Editing a nanobody against a Gemmatimonadota peptidase S33 domain protein

The surface covered by this nanobody consisted mainly of a helix, a proline-containing turn and the strand that followed it, with small hydrophobic side chains set among arginines and glutamates. It belonged to a Gemmatimonadota protein containing a peptidase S33 tripeptidyl aminopeptidase-like C-terminal domain. All structures and binding outcomes here were computed, and none was measured.

Target sequence: MHLASTPLASLGFALLPKRWLIRTAMRAVVASEETVTEQRVAGYARPMRSRARRAAYLRCARAIIPTDLDRLVARIPEIDVPALCLWGDRDPVVPLAGGRRLAAELPRGRLEVLERCGHQVVEERPNASATVLREFLTGPEGPYAGGSPPAAAEGPDSPSGS

Starting nanobody: QVQLVESGGGLVQAGGSLRLSCAASGFTFNPYAEHWYRQAPGKEREWVAAILDDDGSTHYADSVKGRFTISRDNAKNTVYLQMNSLKPEDTAVYYCNVFSSEGDRYFRPYWGQGTQVTVSS

Folding the sequences together gives this model.
């Protein structure tokens, strides 16, 4: 039974202070409370003023695990594009082992791990996140690299040191 | 310096078997995952099989299930692809893909040069 899909969860959304709920959830998933600022809490709270958007969040929560999950996971190795997985070493929602597995299943997957970082990687480590993302997007193994798909005799990327 | 060398390819009659090897050097420990891919002339590269380090699980494309077996010998830093009941449509260049780290925080795939498998009818 999904607690978020019940009528009680809908009532809780309507009756509880939304900023308190959001603040509490953010504190549970970040590595440092310094990340949980009132400006960020307000930003997450603003869409919650809409009844339609609250209902949409609850519908998403009921569907968060797809009925065909095993089939979808089996297709991850078919995603043959450059992919960057950016992970906090202290992520309590999806532990680092899960990020490692995802990146390992992707044929051109890369994983960068940020220290002292929880689930909200971009908010917790904005400068490090931006640096890694920039290097990925502009680098030789990124989505915009000048290389064509390999000819039959070449692999997609074979860095040769330096 | 990570280097991957595939071997074991060649010409074989339909119904026959081959065992591909992918020997990794430049690692002192086991990689996190190994894959085999293949690419036939004029076609896009296709995933074939995987073996994952975290639970030792193996996974196969539908086209090879029951005929191909991926395995790993950690002492030799080598992954194998045993290919049985080969068909002409298995003809391709086979590539090894190894997912491993460069230090504690950066993980990426490494690709071999490929080994040709030709299955005659």
């Amino acid at each position: 039974m999904h607690l978020a899909s019940t009528p009680l969860a809908s009532l809780g959304f309507a009756l509880l202070p939304k900023r308190w709920l959001i603040r509490t959830a953010m504190r549970a998933v970040v590595a440092s409370e310094e990340t949980v600022t009132e400006q960020r809490v307000a930003g997450y709270a603003r869409p919650m003023r809409s009844r339609a958007r609250r209902a949409a969040y609850l519908r998403c929560a009921r569907a968060i695990i797809p009925t065909d999950l095993d089939r979808l996971v089996a297709r991850i190795p078919e995603i043959d594009v450059p992919a960057l997985c950016l992970w906090g070493d202290r992520d309590p929602v999806v532990p680092l082992a899960g990020g490692r597995r995802l990146a390992a299943e992707l044929p051109r997957g890369r994983l960068e791990v940020l220290e002292r970082c929880g689930h909200q990687v971009v908010e917790e480590r904005p400068n490090a996140s931006a640096t890694v993302l920039r290097e990925f997007l502009t680098g030789p193994e990124g989505p915009y690299a000048g290389g064509s798909p390999p000819a039959a005799a070449e692999g997609p990327d074979s860095p040769s040191g330096s | 310096q990570v280097q991957l060398v595939e071997s074991g390819g060649g010409l074989v009659q339909a119904g026959g078997s081959l065992r591909l090897s992918c020997a990794a050097s430049g690692f002192t420990f086991n990689p996190y995952a190994e894959h085999w891919y293949r690419q036939a002339p004029g076609k896009e590269r296709e995933w074939v099989a995987a073996i994952l380090d975290d639970d030792g699980s193996t996974h196969y494309a539908d086209s090879v299930k029951g005929r191909f077996t991926i395995s790993r010998d950690n002492a030799k830093n080598t992954v194998y692809l045993q290919m049985n009941s080969l068909k002409p449509e298995d003809t391709a260049v086979y590539y090894c893909n190894v997912f491993s780290s460069e230090g504690d925080r950066y993980f990426r795939p490494y690709w071999g040069q490929g080994t040709q498998v030709t299955v005659s009818s």

Numbering ran sequentially along each chain, without an antibody scheme. Each variant was built on the best design so far, called the reference, and compared with it.

With A33D+F107L adopted, the target was predicted to be held far more weakly. The binder's Ala33 in CDR1 had rested on target Ala104, while Phe107 in CDR3 had lain against target Arg100, Leu111 and Val113. No reliable pose emerged. Burying a charge or losing the ring could each have been costly.

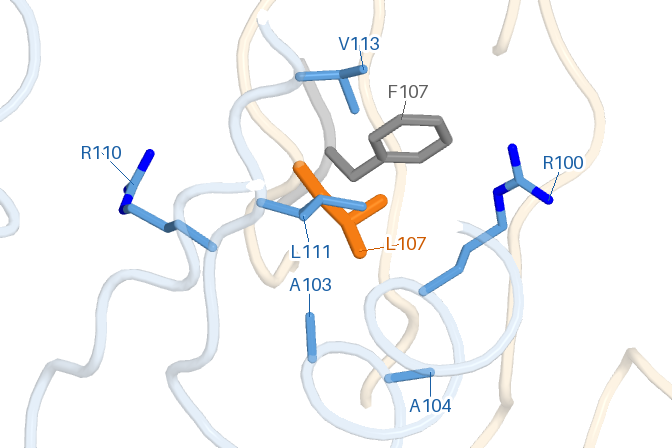
F107L overlaid on the earlier design's pose near target Arg100, Leu111 and Val113, with the old side chain gray, the new one orange and target residues blue. Throughout, dashed lines are the polar contacts of just the one model drawn; the text goes by what most predictions agree on, which may be fewer bonds.

L52P+R108Y weakened predicted affinity. The binder's Leu52 in CDR2 had only grazed target Arg101 and Glu105, and its Arg108 had formed a salt bridge with target Glu141. The complex could not be modelled confidently. Proline may have strained the loop, and tyrosine could not replace the charge pair, but neither was tested alone.

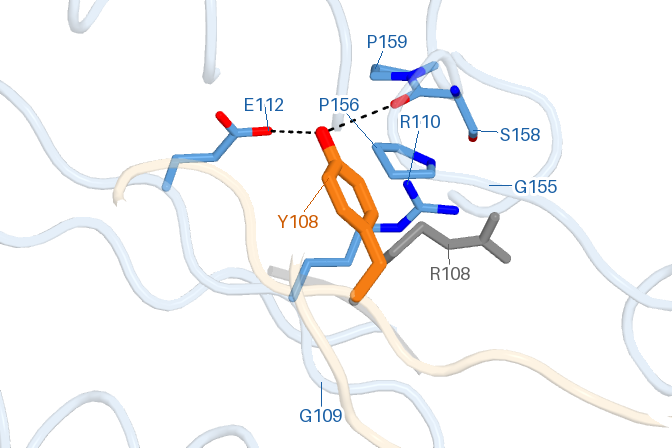
R108Y near target Gly109, Arg110 and Glu112.

With R105Y, binding was expected to fall far below the reference. The binder's Arg105 had made a backbone hydrogen bond with target Val113 and leaned on Glu115. Losing a positive charge near that glutamate may have mattered, though there was no dependable pose to confirm it.

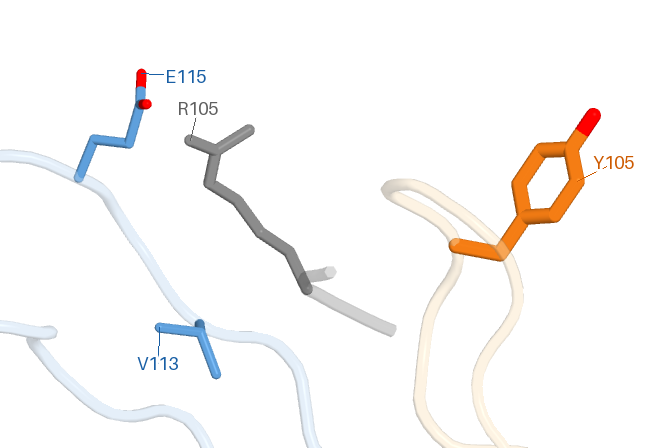
R105Y overlaid on the earlier design's pose beside target Val113 and Glu115.

Carrying Y106N, the nanobody was predicted to bind about as well as the reference, and the edit was not kept. Binder position 106 traded a hydrogen bond to target Arg110 for contact with Glu112, which suggested that the tyrosine was dispensable.

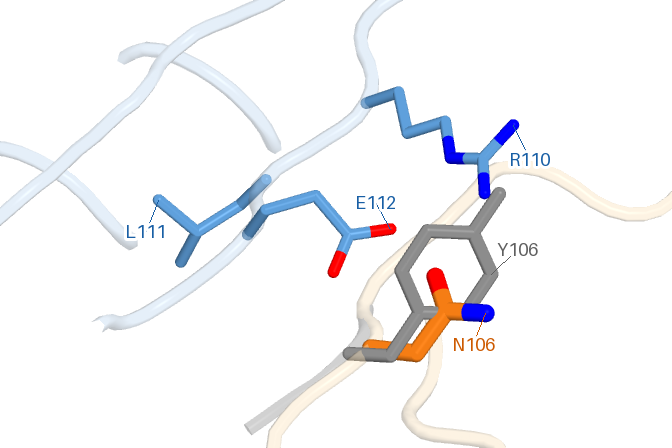
Y106N near target Arg110, Leu111 and Glu112.

Y106W gave a much looser binder in the prediction. It removed the same tyrosine and left the pose uncertain. Since asparagine had been tolerated, the bulk of tryptophan was a likelier cause than the missing bond to target Arg110.

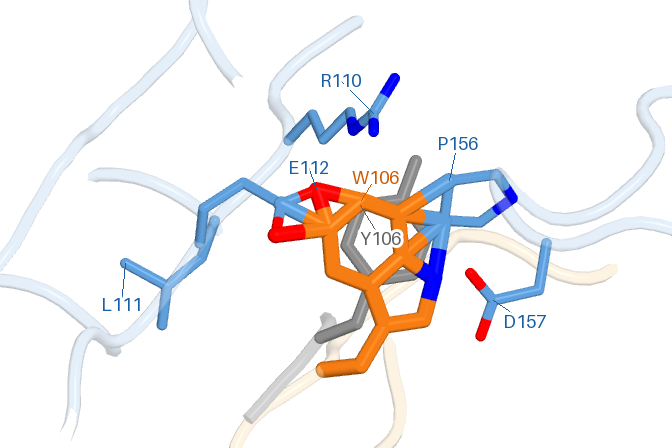
Y106W near target Arg110, Glu112 and Pro156.

R105Y+Y106R was evaluated next, and the computed call was favorable, making it the new reference. The binder's Tyr105 kept the backbone bond to target Val113, packed against Val113 and Glu115, and hydrogen-bonded to Glu115. Its Arg106 formed salt bridges with target Glu112 and Glu135.

R105Y alone had fared very badly, so its effect depended on its neighbor. Plausibly this acidic patch favored a positive charge on the loop, and the pair moved that charge to a better spot. Y106R was never tested alone.

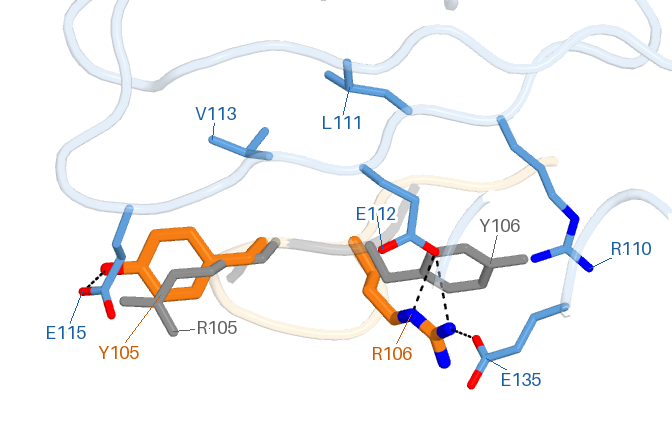
R105Y+Y106R with target Glu112, Val113, Glu115 and Glu135.

With Y32A in place, the modelled hold on the target was weaker. The binder's Tyr32 had packed against target Arg100, whereas alanine only brushed Ala104. Binder Phe107 also lost contact with target Val113. An aromatic ring can lie along an arginine side chain, and a methyl group was probably too short to substitute.

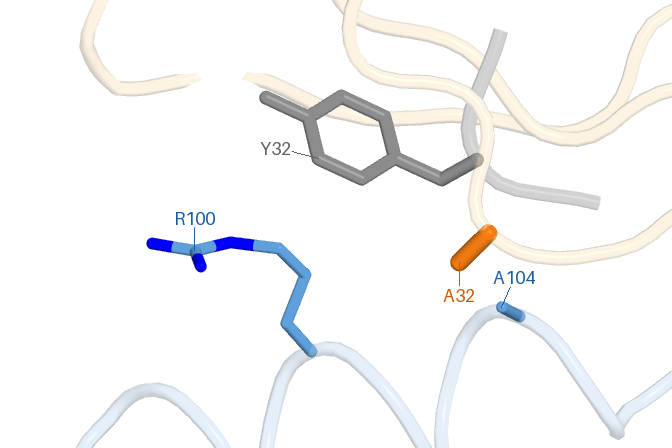
Y32A near target Arg100 and Ala104.

L52I+F107H lowered predicted affinity. The binder's Leu52 had been packing against target Arg101, but isoleucine scarcely reached it, and the salt bridge from binder Asp54 to that arginine disappeared. His107 kept the backbone bond and packing with target Leu111 but lost Val113. Either loss could have contributed.

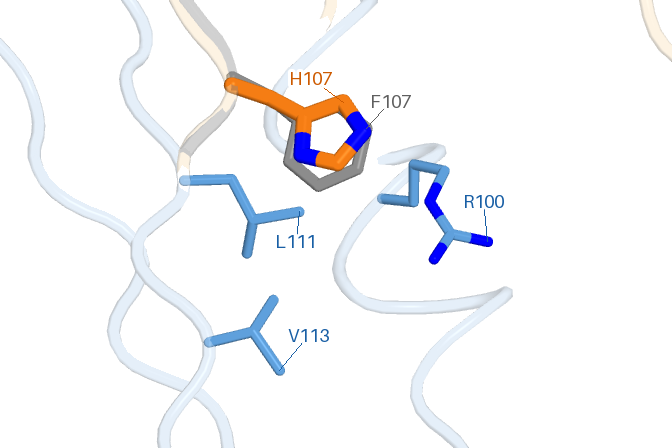
F107H near target Arg100, Leu111 and Val113.

With Y105H, binding was expected to stay roughly level, and the reference was retained. Histidine reproduced the tyrosine's contacts with target Val113 and Glu115, hydrogen bonds included. With binder Arg106 alongside, either polar ring apparently served.

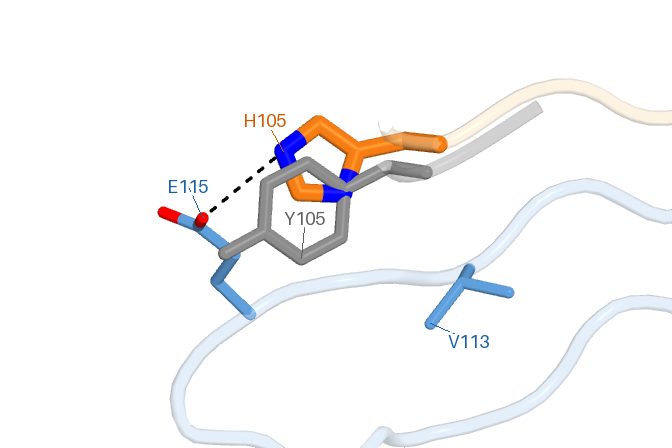
Y105H beside target Val113 and Glu115.

Carrying F99Y, the nanobody was predicted to be a far weaker binder. Its Phe99 in CDR3 had sat on target Ala103 and Ala104. Tyrosine kept those contacts and added a hydrogen bond to the backbone of target Gly109, while binder Asp55 lost its salt bridge to target Arg101. Fitting the hydroxyl may have displaced other parts of the interface, although the contacts did not fully explain so large a drop.

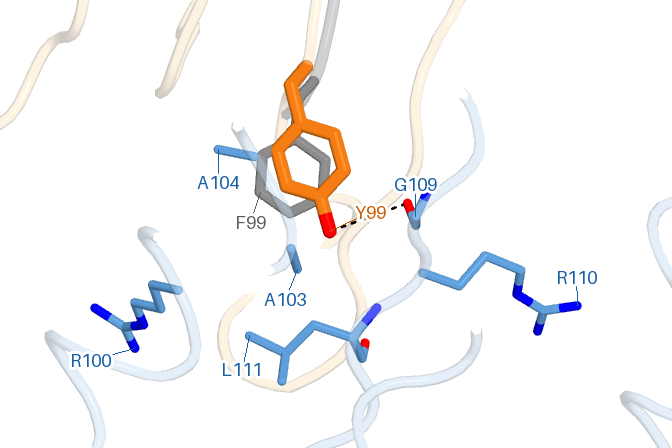
F99Y near target Ala103, Ala104 and Gly109.

R106N+F107S produced a much looser modelled binder. Asparagine still touched target Glu112 but lacked the salt bridges, and serine kept target Leu111 but lost Val113. The pose shifted, breaking the backbone bond between binder Tyr105 and target Val113, and parting binder Pro109 from target Arg108. Removing a charge and a ring together probably loosened CDR3.

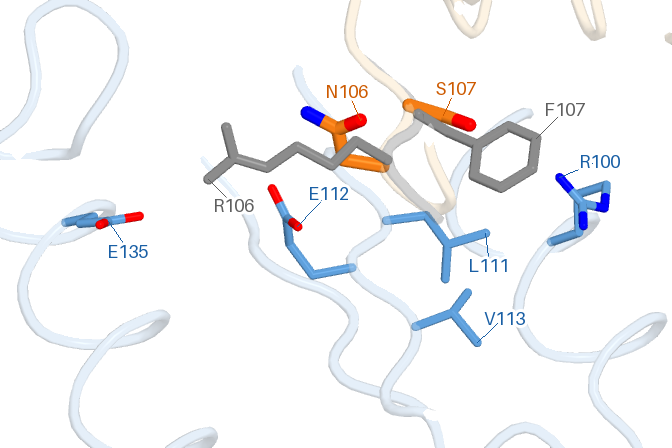
R106N+F107S near target Leu111, Glu112, Val113 and Glu135.

For Y32Q+P109D, the computed call was strongly unfavorable. The edits replaced the binder's ring against target Arg100 and its CDR3 proline against target Arg108. With no trustworthy pose, lost packing and a more flexible loop both remained possible causes.

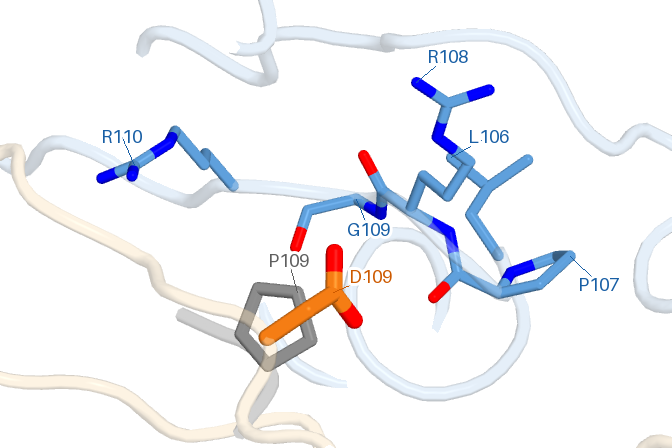
P109D overlaid on the earlier design's pose near target Pro107, Arg108 and Gly109.

With Y32E+F99L adopted, the target was expected to be held far more weakly. The binder lost two rings that had covered the target helix at Arg100, Ala103 and Ala104, and no convincing pose was found. Glutamate might have paired with that arginine, but any such benefit was not enough.

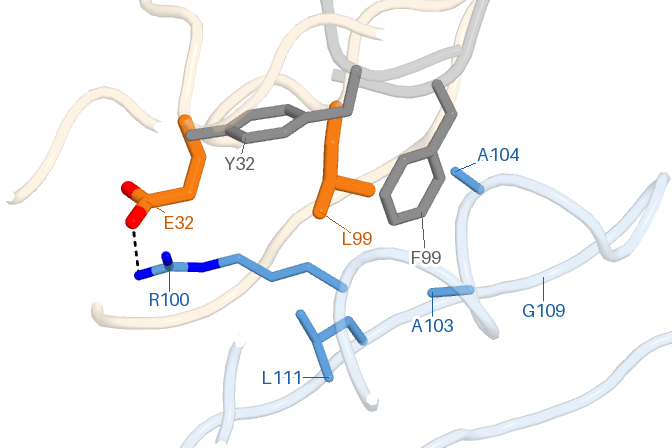
Y32E+F99L near target Arg100, Ala103 and Ala104.

Y32W+P109Q reduced predicted affinity. Tryptophan preserved the packing on target Arg100. Glutamine still touched target Arg108, reached Pro107 and Gly109, and hydrogen-bonded to the backbone of target Ala103 and Leu106. These added contacts did not explain the decline, which may have reflected the bulkier ring or the loss of proline's rigidity.

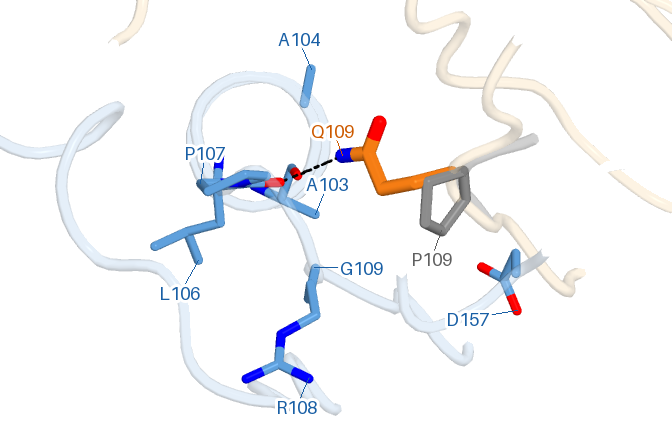
P109Q near target Ala103, Leu106, Pro107 and Arg108.

With A33D+Y105G, binding was expected to drop sharply. Aspartate again replaced the binder's methyl group against target Ala104, while glycine removed the side chain that had engaged target Val113 and Glu115. The pose was unreliable, as in the earlier A33D variant, but a second edit obscured the cause both times.

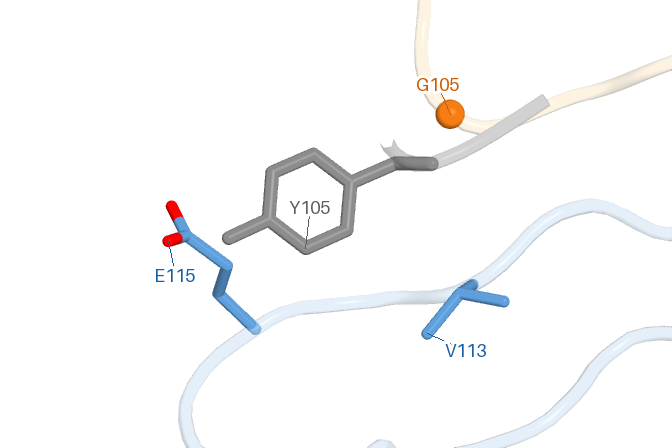
Y105G overlaid on the earlier design's pose beside target Val113 and Glu115.

Carrying L52Y, the nanobody was predicted to bind more strongly, and it became the reference. Leucine had packed against target Arg101, whereas tyrosine covered both Arg101 and Glu105. Binder His35 also gained contact with target Pro77. The larger ring probably suited these long side chains, offering a flat face and a polar tip.

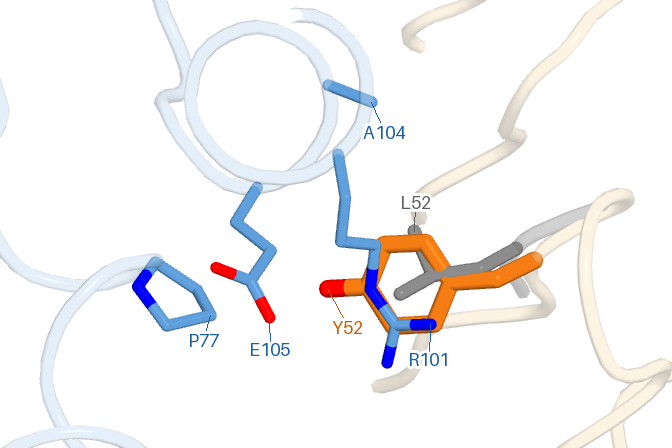
L52Y near target Pro77, Arg101, Ala104 and Glu105.

F107V gave a far looser binder in the prediction. Valine retained the backbone bond and packing with target Leu111, but the pose moved. Binder Ala33 left target Ala104, and new contacts from binder Tyr32, Phe99 and Asp104 evidently did not compensate. This single edit suggested that the phenylalanine ring helped seat the whole nanobody.

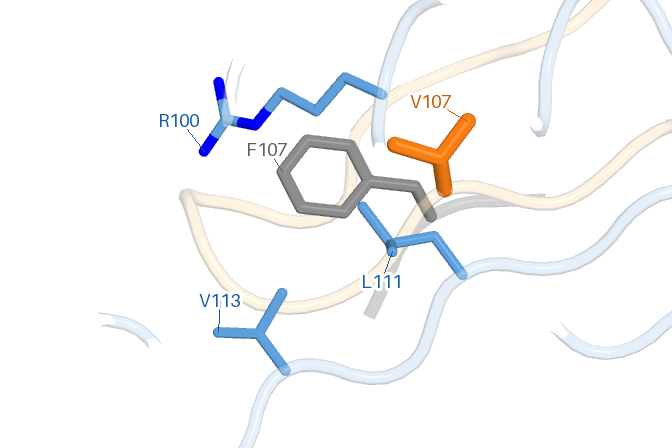
F107V near target Arg100, Leu111 and Val113.

The best design overall carried L52Y+R105Y+Y106R. It was predicted to bind far better than the starting nanobody, with moderate confidence in the modelled interface.

Final nanobody: QVQLVESGGGLVQAGGSLRLSCAASGFTFNPYAEHWYRQAPGKEREWVAAIYDDDGSTHYADSVKGRFTISRDNAKNTVYLQMNSLKPEDTAVYYCNVFSSEGDYRFRPYWGQGTQVTVSS

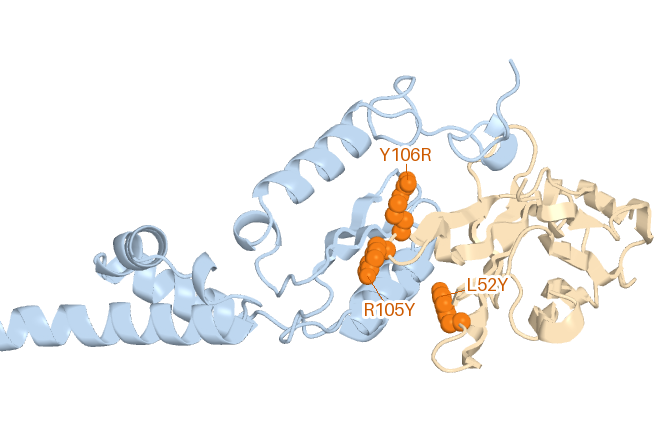
The final complex, with the target pale blue, the binder pale orange and side chains that differ from the start as orange spheres.

Along the target helix, the predictions favored aromatic binder side chains: Tyr32 against Arg100, Tyr52 across Arg101 and Glu105, and Phe99 over Ala103 and Ala104. Along the strand, they favored backbone pairing with target Leu111 and Val113, with phenylalanine at binder position 107. Tyrosine or histidine at 105 suited target Glu115, in combination with arginine at 106 facing target Glu112.

Other binder contacts persisted without being tested individually. Asp54 and Asp55 paired with target Arg101, and Arg108 with target Glu141. In the framework, Tyr37, Trp47 and Trp111 covered the target's Pro77 and Pro107, and Arg45 paired with target Asp80.

The predictions argued against shrinking binder Tyr32 or Phe107, adding a hydroxyl to Phe99, putting tryptophan at 106, or removing the charge at 105 without supplying one next door. Aspartate at 33 and replacements for Pro109 also looked unpromising, though only in paired edits. Extra hydrogen bonds did not by themselves mean better predicted binding.